# Substitutions in an antibody Fv against glutaredoxin

Target, glutaredoxin: MAVMQQIQAEVDRYPLVLFMKGTPQYPMCGFSSRAVQALMAAGAVTLRTVNVLEEPEIRANLPRFSNLPTFPQLFINGELIGGCDIVMELFESGELKRIVEEATQG

Starting Fv, numbered sequentially along each chain: VH: QVQLVQSGAEVKKPGASVKVSCKGSGYNFEQSLLHWVRQAPGQRLEWIGEIFVAQANPKYNQKFKGRVTLTVDISASTAYMELSSLRSEDTAVYYCARTTLIIPFPIWGQGTLVTVSS VL: DVVMTQSPLSLPVTPGEPASISCRSSQSFDDDDEDRVLNWYLQKPGQSPQLLIYGVSKRASGVPDRFSGSGSGTDFTLKISRVEAEDVGVYYCMQDSHFPYTFGQGTKVEIK

Backbone model:
């Protein structure tokens, strides 16, 4: 229960939050690597990342919080956008840049 | 149509360097993730590294650290792999490949044979 | 590095027969990744590799439904329900969960 409040606080405090395996400098899986790199290329200069490998309670409970069973997970303005597949789809279409700009220029 | 077209075969002596090019067409080259993979004769495929084109920021298989450099020229829609201090064991076909969405390597270049012999 | 081990390494088949190729990883993948990290490629003679299966069980665009993938944990399987002459070549599994990405040693499928 306390961890659900912690997750809510993370996604509410920052406009862009990525829950991932590893860090932007040292991603620990290919899916997390692809998502974080696409976001950086899209101009997400103020991206908040949470390394779920160092946060076992968040890792165990985020799927229940979001109804997405996999990592990474991108939240924008407190709302789940999607995992790696959605982030890469938005990136390859050019829409990710627009969404990131709107969320951070706001 | 999406294509990756690589530069032609190379013959090199031990100790030299080789630079293989990979020109992408039919898609947004800047918003892509490219990989390099090699295959020595009769051997398994071996991942060399990747480069996220927009950032020109490569990640390497540690096996090749210090000898391989991945670069891009976005205006020419071309990626490059340079391998230095060549040895006979580096004789292989070198491929570029791109990832689409979460789909790993659906598109491959035709391959570039690099032969290292004395 | 995650070592991928295929068996058999050579698989002679008669057209119309089923074929099965095994791929085993040297370590388990995380429970929240294992459904999507194992991929299969076919390299036909003289060609670049082509993707057959990604995410353990998903067929790539244009791949016939006689190809199927399955598995979990460390054990993964590619099945061809009825081998056709065009299916000859070397089949590779690949994992894209951990860096560096690694391939199996290959299984050569040929007509006997």
């Amino acid at each position: 229960m306390a961890v659900m409040q912690q997750i809510q606080a993370e996604v509410d405090r920052y406009p862009l939050v990525l829950f991932m395996k590893g860090t932007p400098q040292y991603p620990m899986c290919g899916f997390s690597s692809r998502a974080v790199q696409a976001l950086m290329a899209a101009g997400a200069v103020t991206l908040r990342t949470v390394n779920v490998l160092e946060e076992p309670e968040i890792r165990a409970n985020l799927p229940r919080f979001s109804n997405l069973p996999t990592f990474p997970q991108l939240f924008i303005n407190g709302e789940l956008i999607g995992g790696c597949d959605i982030v890469m789809e938005l990136f390859e279409s050019g829409e990710l840049k627009r969404i990131v700009e709107e969320a951070t220029q706001g | 149509q999406v294509q990756l077209v690589q530069s032609g075969a190379e013959v090199k002596k031990p100790g030299a360097s080789v630079k293989v090019s990979c020109k992408g067409s039919g898609y947004n080259f800047e918003q892509s993730l490219l990989h390099w993979v090699r295959q020595a004769p009769g051997q398994r495929l071996e991942w060399i590294g990747e480069i996220f084109v927009a950032q020109a920021n490569p990640k390497y298989n540690q096996k090749f650290k210090g000898r391989v450099t991945l670069t891009v020229d976005i205006s020419a829609s071309t990626a490059y792999m340079e391998l230095s201090s060549l040895r006979s064991e580096d004789t292989a076909v070198y491929y570029c490949a791109r990832t689409t969405l979460i789909i790993p390597f659906p598109i491959w270049g035709q391959g570039t044979l690099v032969t290292v012999s004395s | 590095d995650v070592v991928m081990t295929q068996s058999p390494l050579s698989l002679p088949v008669t057209p119309g027969e089923p074929a099965s190729i095994s791929c085993r990883s040297s370590q388990s993948f995380d429970d929240d990744d294992e459904d999507r990290v194992l991929n299969w490629y076919l390299q036909k003679p003289g060609q670049s590799p082509q993707l057959l299966i990604y995410g353990v069980s998903k067929r790539a665009s244009g791949v016939p439904d006689r190809f199927s993938g399955s598995g979990s944990g460390t054990d993964f399987t590619l099945k061809i329900s009825r081998v056709e002459a065009e299916d000859v070549g070397v089949y590779y599994c690949m994992q894209d969960s951990h860096f560096p990405y690694t391939f199996g040693q290959g299984t050569k499928v040929e007509i006997k």

All structures and binding effects described here come from computation rather than measurement.

## Round 1: light-chain Asp33Gly

Light-chain Asp33, in CDR-L1, formed a salt bridge with target Lys21. Once Asp33Gly was introduced, the Fv became a weaker binder in the prediction, and the starting design remained the parent. No reliable pose emerged, but glycine removes a negative charge and may also have loosened the loop.

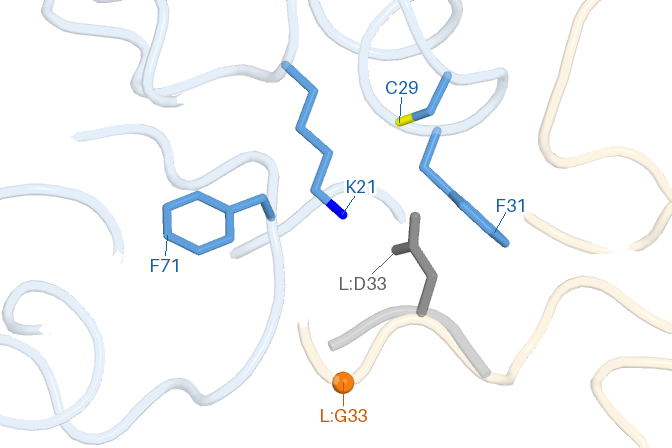
Light-chain Asp33Gly laid onto the parent's pose, with the old side chain gray, the new residue orange, and target Lys21, Cys29, Phe31 and Phe71 blue. Each close-up shows one of several predicted models, with close polar atoms joined by dashes; a bond that most other predictions lack is treated as absent in the text.

## Round 2: heavy-chain Phe52Pro + Thr100Ile

Heavy-chain Phe52, in CDR-H2, lay against target Gln37, Ala38 and Phe91, while Thr100 in CDR-H3 grazed target Glu92. In predicted binding, the pair versus the parent ended with the advantage to the parent, which was kept. The variant could not be placed confidently. Proline probably could not cover the helical surface as the aromatic ring had, although this round alone did not separate the substitutions.

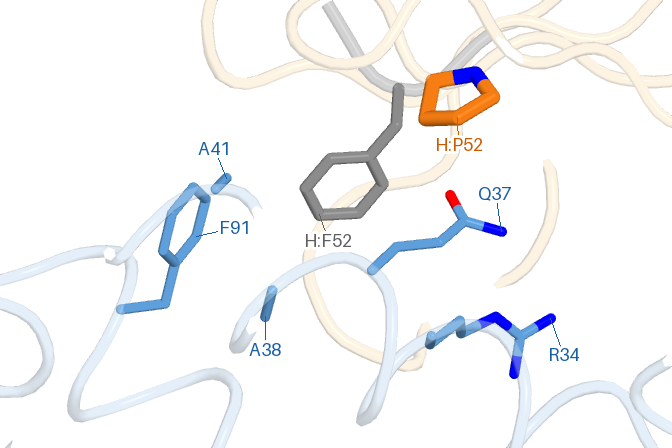
Heavy-chain Phe52Pro beside target Arg34, Gln37, Ala38, Ala41 and Phe91.

## Round 3: light-chain Asp30Asn + Phe99Tyr

Light-chain Asp30 made salt bridges with target Lys21 and Arg59, and Phe99 in CDR-L3 covered target Cys29, Gly30 and Ser33. If tested, the pair was expected to come out about level with the parent, and it was not kept. Tyr99 hydrogen-bonded to target Ser33. Asn30 held no lasting contact, but light-chain Asp31 took over its salt bridges, which may have cushioned the loss.

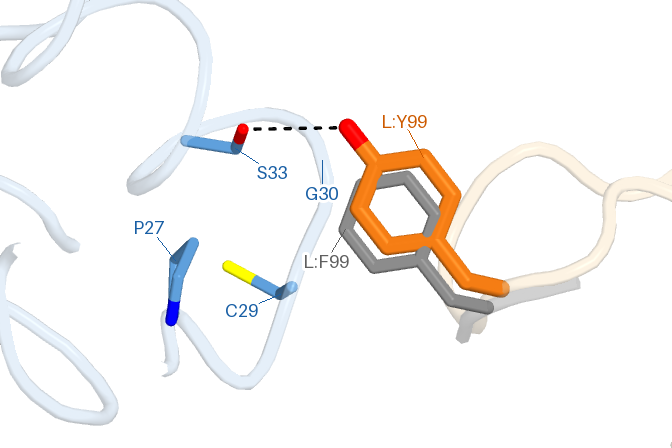
Light-chain Phe99Tyr with target Pro27, Cys29, Gly30 and Ser33.

## Round 4: heavy-chain Thr100Ile

Heavy-chain Thr100, at the fringe of target Glu92, was now changed alone. The computed binding outlook for Thr100Ile was likely neutral, and the parent stayed. Isoleucine also only brushed that glutamate, which pointed to Phe52Pro as the probable cause of the loss in round 2.

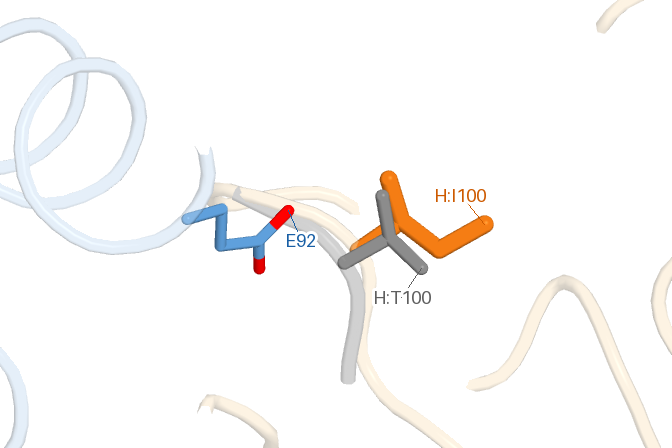
Heavy-chain Thr100Ile near target Glu92.

## Round 5: light-chain Asp30Val

Valine replaced light-chain Asp30, the partner of target Lys21 and Arg59. The predicted consequence was greatly weakened binding, and the variant was dropped. It had no dependable pose. Since asparagine had been tolerated in round 3, lost charge seemed an incomplete explanation. A branched, nonpolar side chain may have distorted the loop or kept a neighboring aspartate from stepping in.

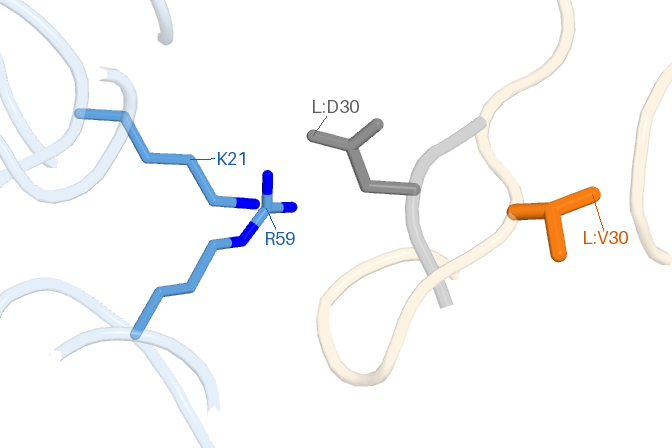
Light-chain Asp30Val with target Lys21 and Arg59.

## Round 6: heavy-chain Asn57Leu + light-chain Asp33Gly

Heavy-chain Asn57, in CDR-H2, lightly touched target Gln37, and light-chain Asp33 paired with target Lys21. Once both were replaced, the modelled Fv became a weaker binder and was set aside. Leu57 still only skimmed target Gln37, and Gly33 just reached target Thr70. Light-chain Asp30 also lost its salt bridges, though light-chain Asp31 picked up target Arg59. Together with round 1, this suggested that glycine unsettled the acidic loop.

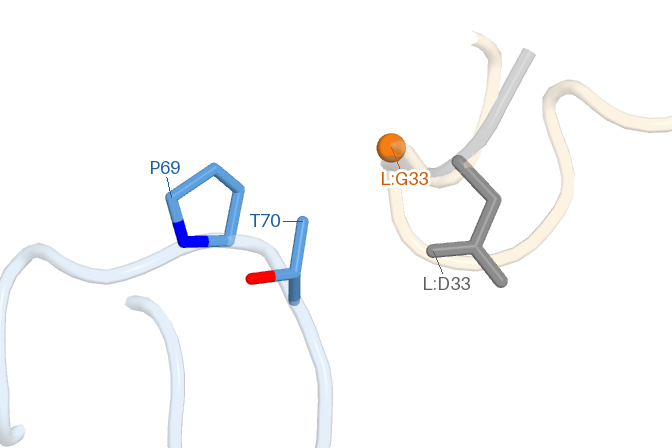
Light-chain Asp33Gly near target Pro69 and Thr70, with the parent laid onto the new pose.

## Round 7: light-chain Phe99Leu

Leucine replaced the light-chain ring that rested on target Cys29, Gly30 and Ser33. Phe99Leu versus the parent was roughly a tie in predicted binding, so phenylalanine stayed. Leucine made only glancing contact with target Ser33. Elsewhere, light-chain Arg36 lost its hydrogen bond to the target Phe71 backbone, while light-chain Val37 met target Phe31, perhaps in compensation.

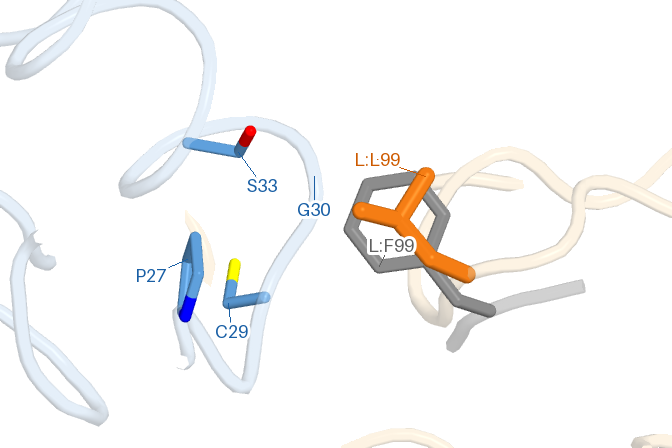
Light-chain Phe99Leu with target Pro27, Cys29, Gly30 and Ser33.

## Round 8: heavy-chain Gln31Arg + light-chain Ser97Ile

Heavy-chain Gln31, in CDR-H1, leaned on target Phe91, and light-chain Ser97, in CDR-L3, shared a backbone hydrogen bond with target Gly30. If tested, the pair was expected to finish ahead of the parent, and it became the new parent. Arg31 extended its reach to target Glu92 and Gly94, hydrogen-bonding to the glutamate's backbone. Ile97 kept the backbone bond and added nonpolar contact with target Phe31. Either substitution, or both, could have supplied the gain.

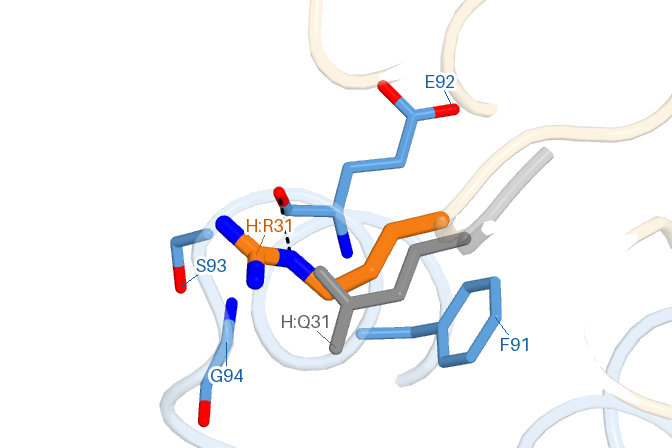
Heavy-chain Gln31Arg with target Phe91, Glu92, Ser93 and Gly94.

## Round 9: heavy-chain Gln55Leu

Heavy-chain Gln55, in CDR-H2, sat against target Met40 and Ala41. The predicted binding outlook for Gln55Leu was likely positive, and it was carried forward. Leucine kept those contacts and added target Gln37, although heavy-chain Phe52 lost some packing. This largely nonpolar patch of helix probably suited leucine better than an amide, which must give up bound water when buried.

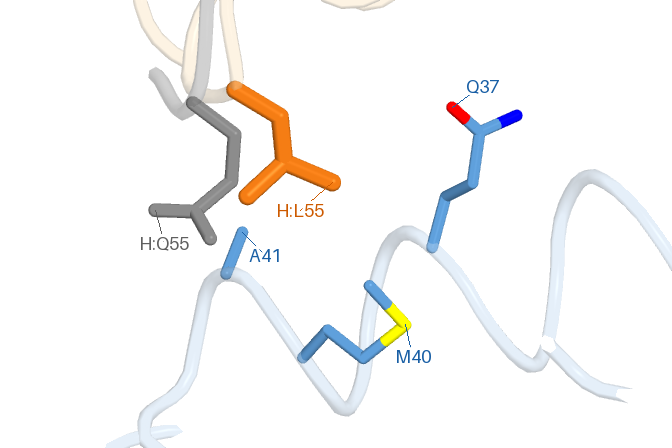
Heavy-chain Gln55Leu beside target Gln37, Met40 and Ala41.

## Round 10: heavy-chain Arg31Tyr + Leu101Gly

Heavy-chain Arg31 spanned target Phe91, Glu92 and Gly94. Leu101, in CDR-H3, touched target Glu89 and Glu92, hydrogen-bonding to the latter through its own backbone. The computed consequence of replacing both was preserved binding, and the parent stood. Tyrosine covered the same residues without arginine's hydrogen bond, and glycine retained its backbone bond, suggesting that the leucine side chain was dispensable.

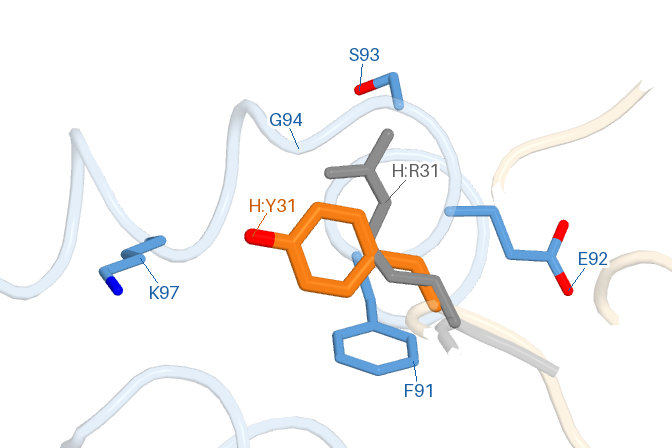
Heavy-chain Arg31Tyr with target Phe91, Glu92, Ser93, Gly94 and Lys97.

## Round 11: heavy-chain Leu101Pro

Heavy-chain Leu101, against target Glu89 and Glu92, was next changed alone. Once Leu101Pro was introduced, the Fv was predicted to bind neither more tightly nor more weakly, and leucine was retained. Proline, which has no backbone NH, lost the hydrogen bond but lay against target Met88, Glu89 and Glu92. Its packing or rigidity may have offset that loss and the loss of light-chain Asp96's salt bridge to target Arg34.

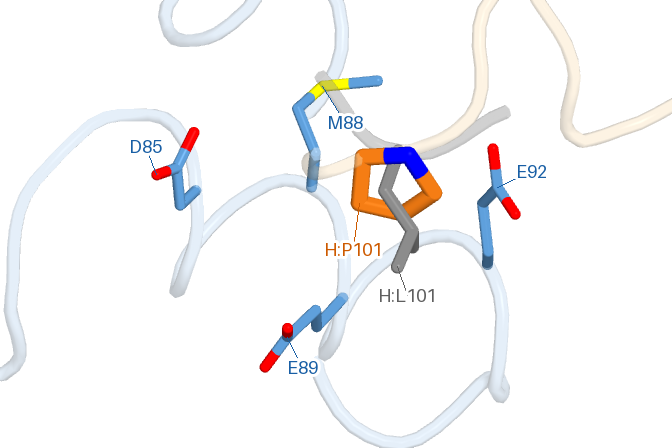
Heavy-chain Leu101Pro with target Asp85, Met88, Glu89 and Glu92.

## Round 12: light-chain Arg36Asn

Light-chain Arg36, in CDR-L1, rested on target Phe31. Set against Arg36Asn, the parent held the advantage in predicted binding and was kept. Asparagine still touched that ring, but light-chain Asp32 lost its packing against target Phe71. The long arginine may have supported the acidic loop, though the contacts explained the result only partly.

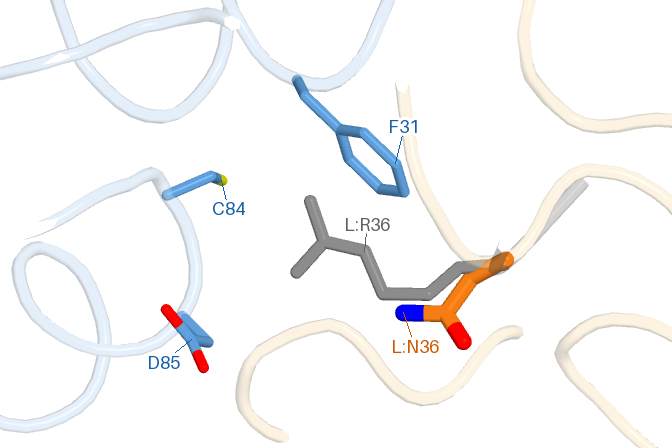
Light-chain Arg36Asn with target Phe31, Cys84 and Asp85.

## Round 13: light-chain Glu34Leu

Light-chain Glu34 sat near another negative charge, target Asp85. If tested, Glu34Leu was expected to run level with the parent, and it was not adopted. Leucine found no stable partner on the target, and any repulsion it relieved was probably small.

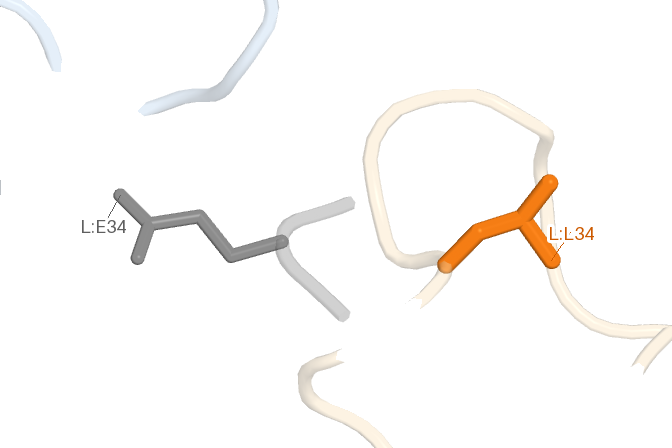
Light-chain Glu34Leu, with the parent laid onto the new pose and no target residue close enough to draw.

## Round 14: heavy-chain Asn57Gln + light-chain Asp32Leu

In this parent, heavy-chain Asn57 hydrogen-bonded to target Gln37. Light-chain Asp32 formed salt bridges with target Lys21 and Arg59, and met target Phe71 through packing and a backbone hydrogen bond. The modelled binding outlook for the pair was likely negative, and it was discarded. Gln57 only brushed target Gln37 and Met40, while Leu32 lay against target Pro69 and Phe71. Packing apparently could not replace the polar interactions, but neither substitution was isolated.

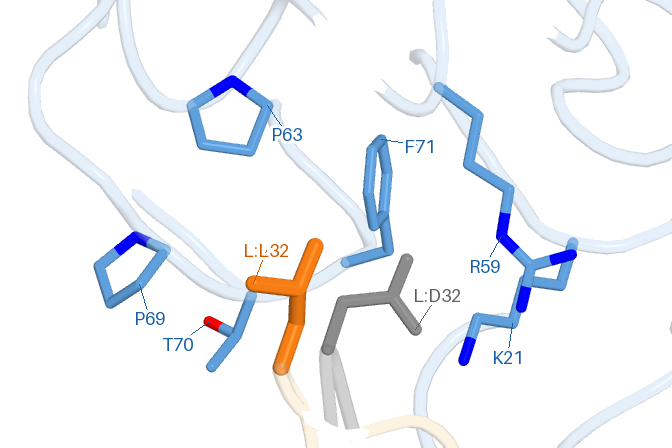
Light-chain Asp32Leu among target Lys21, Arg59, Pro69, Thr70 and Phe71.

## Round 15: heavy-chain Arg31Asn + light-chain Asp32Trp

Heavy-chain Arg31 engaged target Phe91, Glu92 and Gly94, and light-chain Asp32 engaged target Lys21, Arg59 and Phe71. The predicted consequence of the pair was weakened binding, so the parent remained. The shorter Asn31 reached only target Phe91, and Trp32 scarcely met target Lys21. Either could have contributed, although this round and the previous one shared the loss of light-chain Asp32.

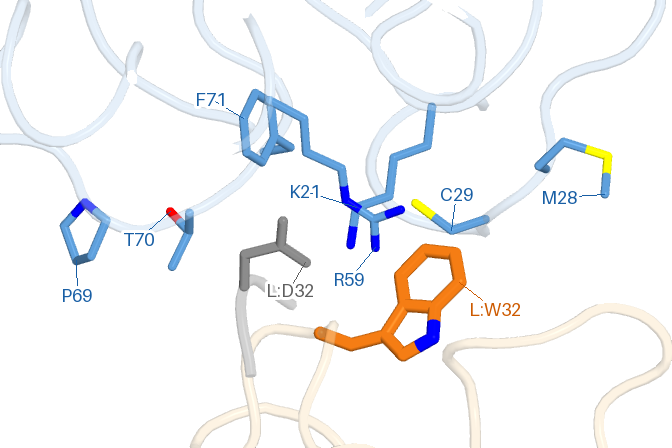
Light-chain Asp32Trp among target Lys21, Met28, Arg59 and Phe71.

## Round 16: heavy-chain Arg98Glu

Heavy-chain Arg98, in CDR-H3, formed a salt bridge with target Glu92. Once Arg98Glu was introduced, computed binding was neither tighter nor weaker, and arginine stayed. Glutamate made no persistent target contact. The bridge apparently contributed little, as is common when water competes for both charges.

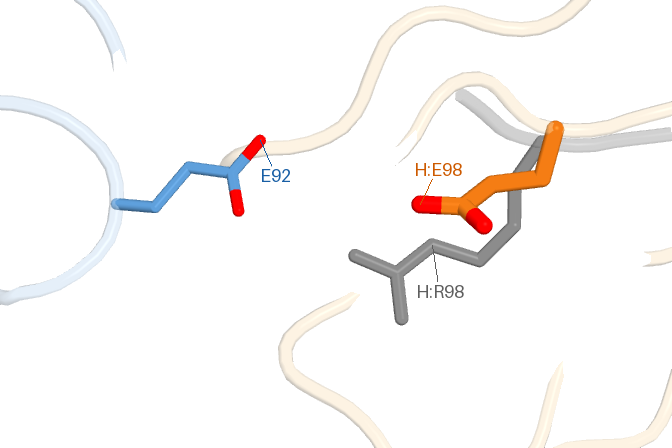
Heavy-chain Arg98Glu with target Glu92.

## Round 17: heavy-chain Ile102Val

Heavy-chain Ile102, in CDR-H3, pressed against target Cys84 and Asp85. Ile102Val versus the parent was a predicted tie, leaving the parent in place. Valine kept those contacts and also touched target Phe31, so the smaller branched side chain seemed sufficient.

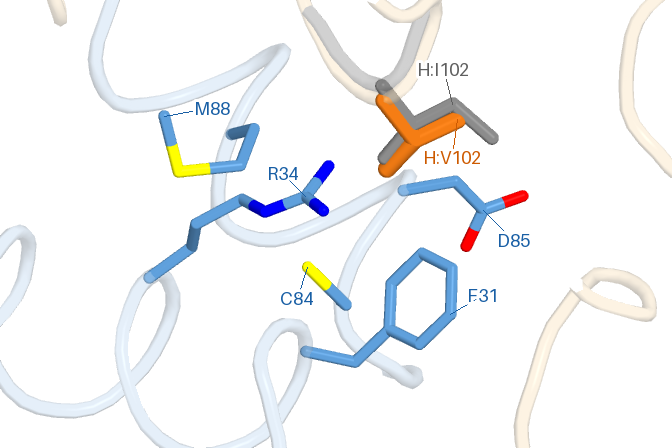
Heavy-chain Ile102Val with target Phe31, Arg34, Cys84, Asp85 and Met88.

## Round 18: light-chain Leu38Pro

Light-chain Leu38, in CDR-L1, had no regular contact with the target. If tested, Leu38Pro was expected to come out ahead of the parent, and it was kept. Proline also stayed off the target, but light-chain Arg36 gained packing against target Thr70, and heavy-chain Arg31 hydrogen-bonded to the target Ser93 backbone. Proline may have favored a useful loop shape, but no direct contact explained the gain.

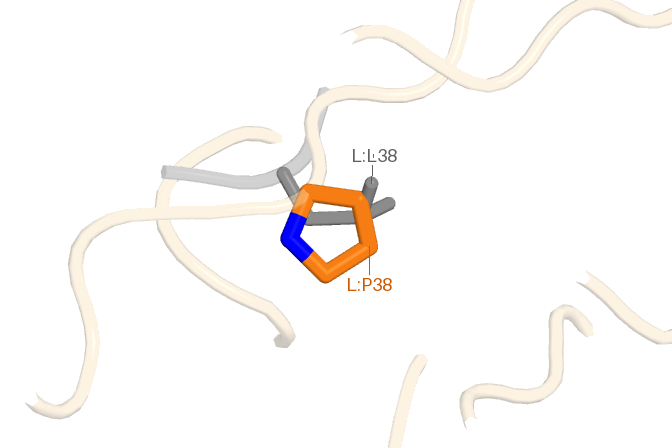
Light-chain Leu38Pro, with no target residue near enough to draw.

## The final design

The best design carried heavy-chain Gln31Arg + Gln55Leu and light-chain Leu38Pro + Ser97Ile. It was predicted to bind far better than the start, with a confidently modelled interface.

Final Fv: VH: QVQLVQSGAEVKKPGASVKVSCKGSGYNFERSLLHWVRQAPGQRLEWIGEIFVALANPKYNQKFKGRVTLTVDISASTAYMELSSLRSEDTAVYYCARTTLIIPFPIWGQGTLVTVSS VL: DVVMTQSPLSLPVTPGEPASISCRSSQSFDDDDEDRVPNWYLQKPGQSPQLLIYGVSKRASGVPDRFSGSGSGTDFTLKISRVEAEDVGVYYCMQDIHFPYTFGQGTKVEIK

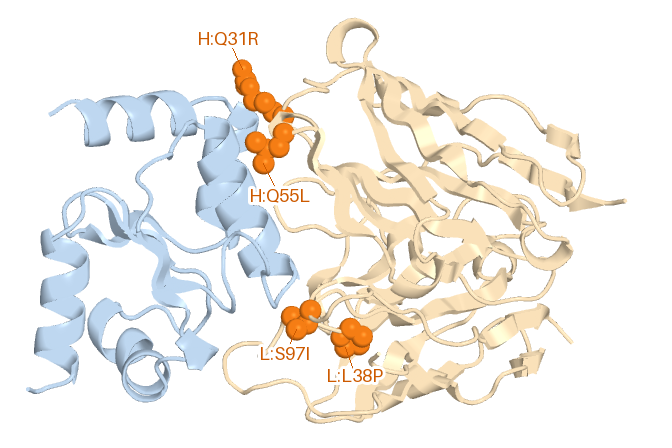
The whole final complex, with glutaredoxin pale blue, the Fv pale orange and the side chains that differ from the start as orange spheres.

## What glutaredoxin wants from a binder

The predictions favored an acidic CDR-L1 facing target Lys21 and Arg59, with aspartates at light-chain 30, 32 and 33, backed by arginine at 36 and proline at 38. Around target Gly30 and Phe31, they favored a backbone hydrogen bond from light-chain 97 and accepted branched nonpolar side chains there and at heavy-chain 102.

Along the target helix from Gln37 to Ala41, they favored an aromatic ring at heavy-chain 52 and leucine at 55. Near target Phe91, a long or aromatic side chain at heavy-chain 31 appeared suitable, though it changed only in paired substitutions. Heavy-chain 98, 100 and 101 and light-chain 34 and 99 tolerated the replacements tried. Heavy-chain Leu33 and light-chain Asp96 and Tyr101 touched the target but were never varied.

The predictions argued against valine at light-chain 30 above all, and against glycine at light-chain 33 and asparagine at 36. On the less direct evidence of paired substitutions, they also disfavored proline at heavy-chain 52 and bulky nonpolar residues at light-chain 32.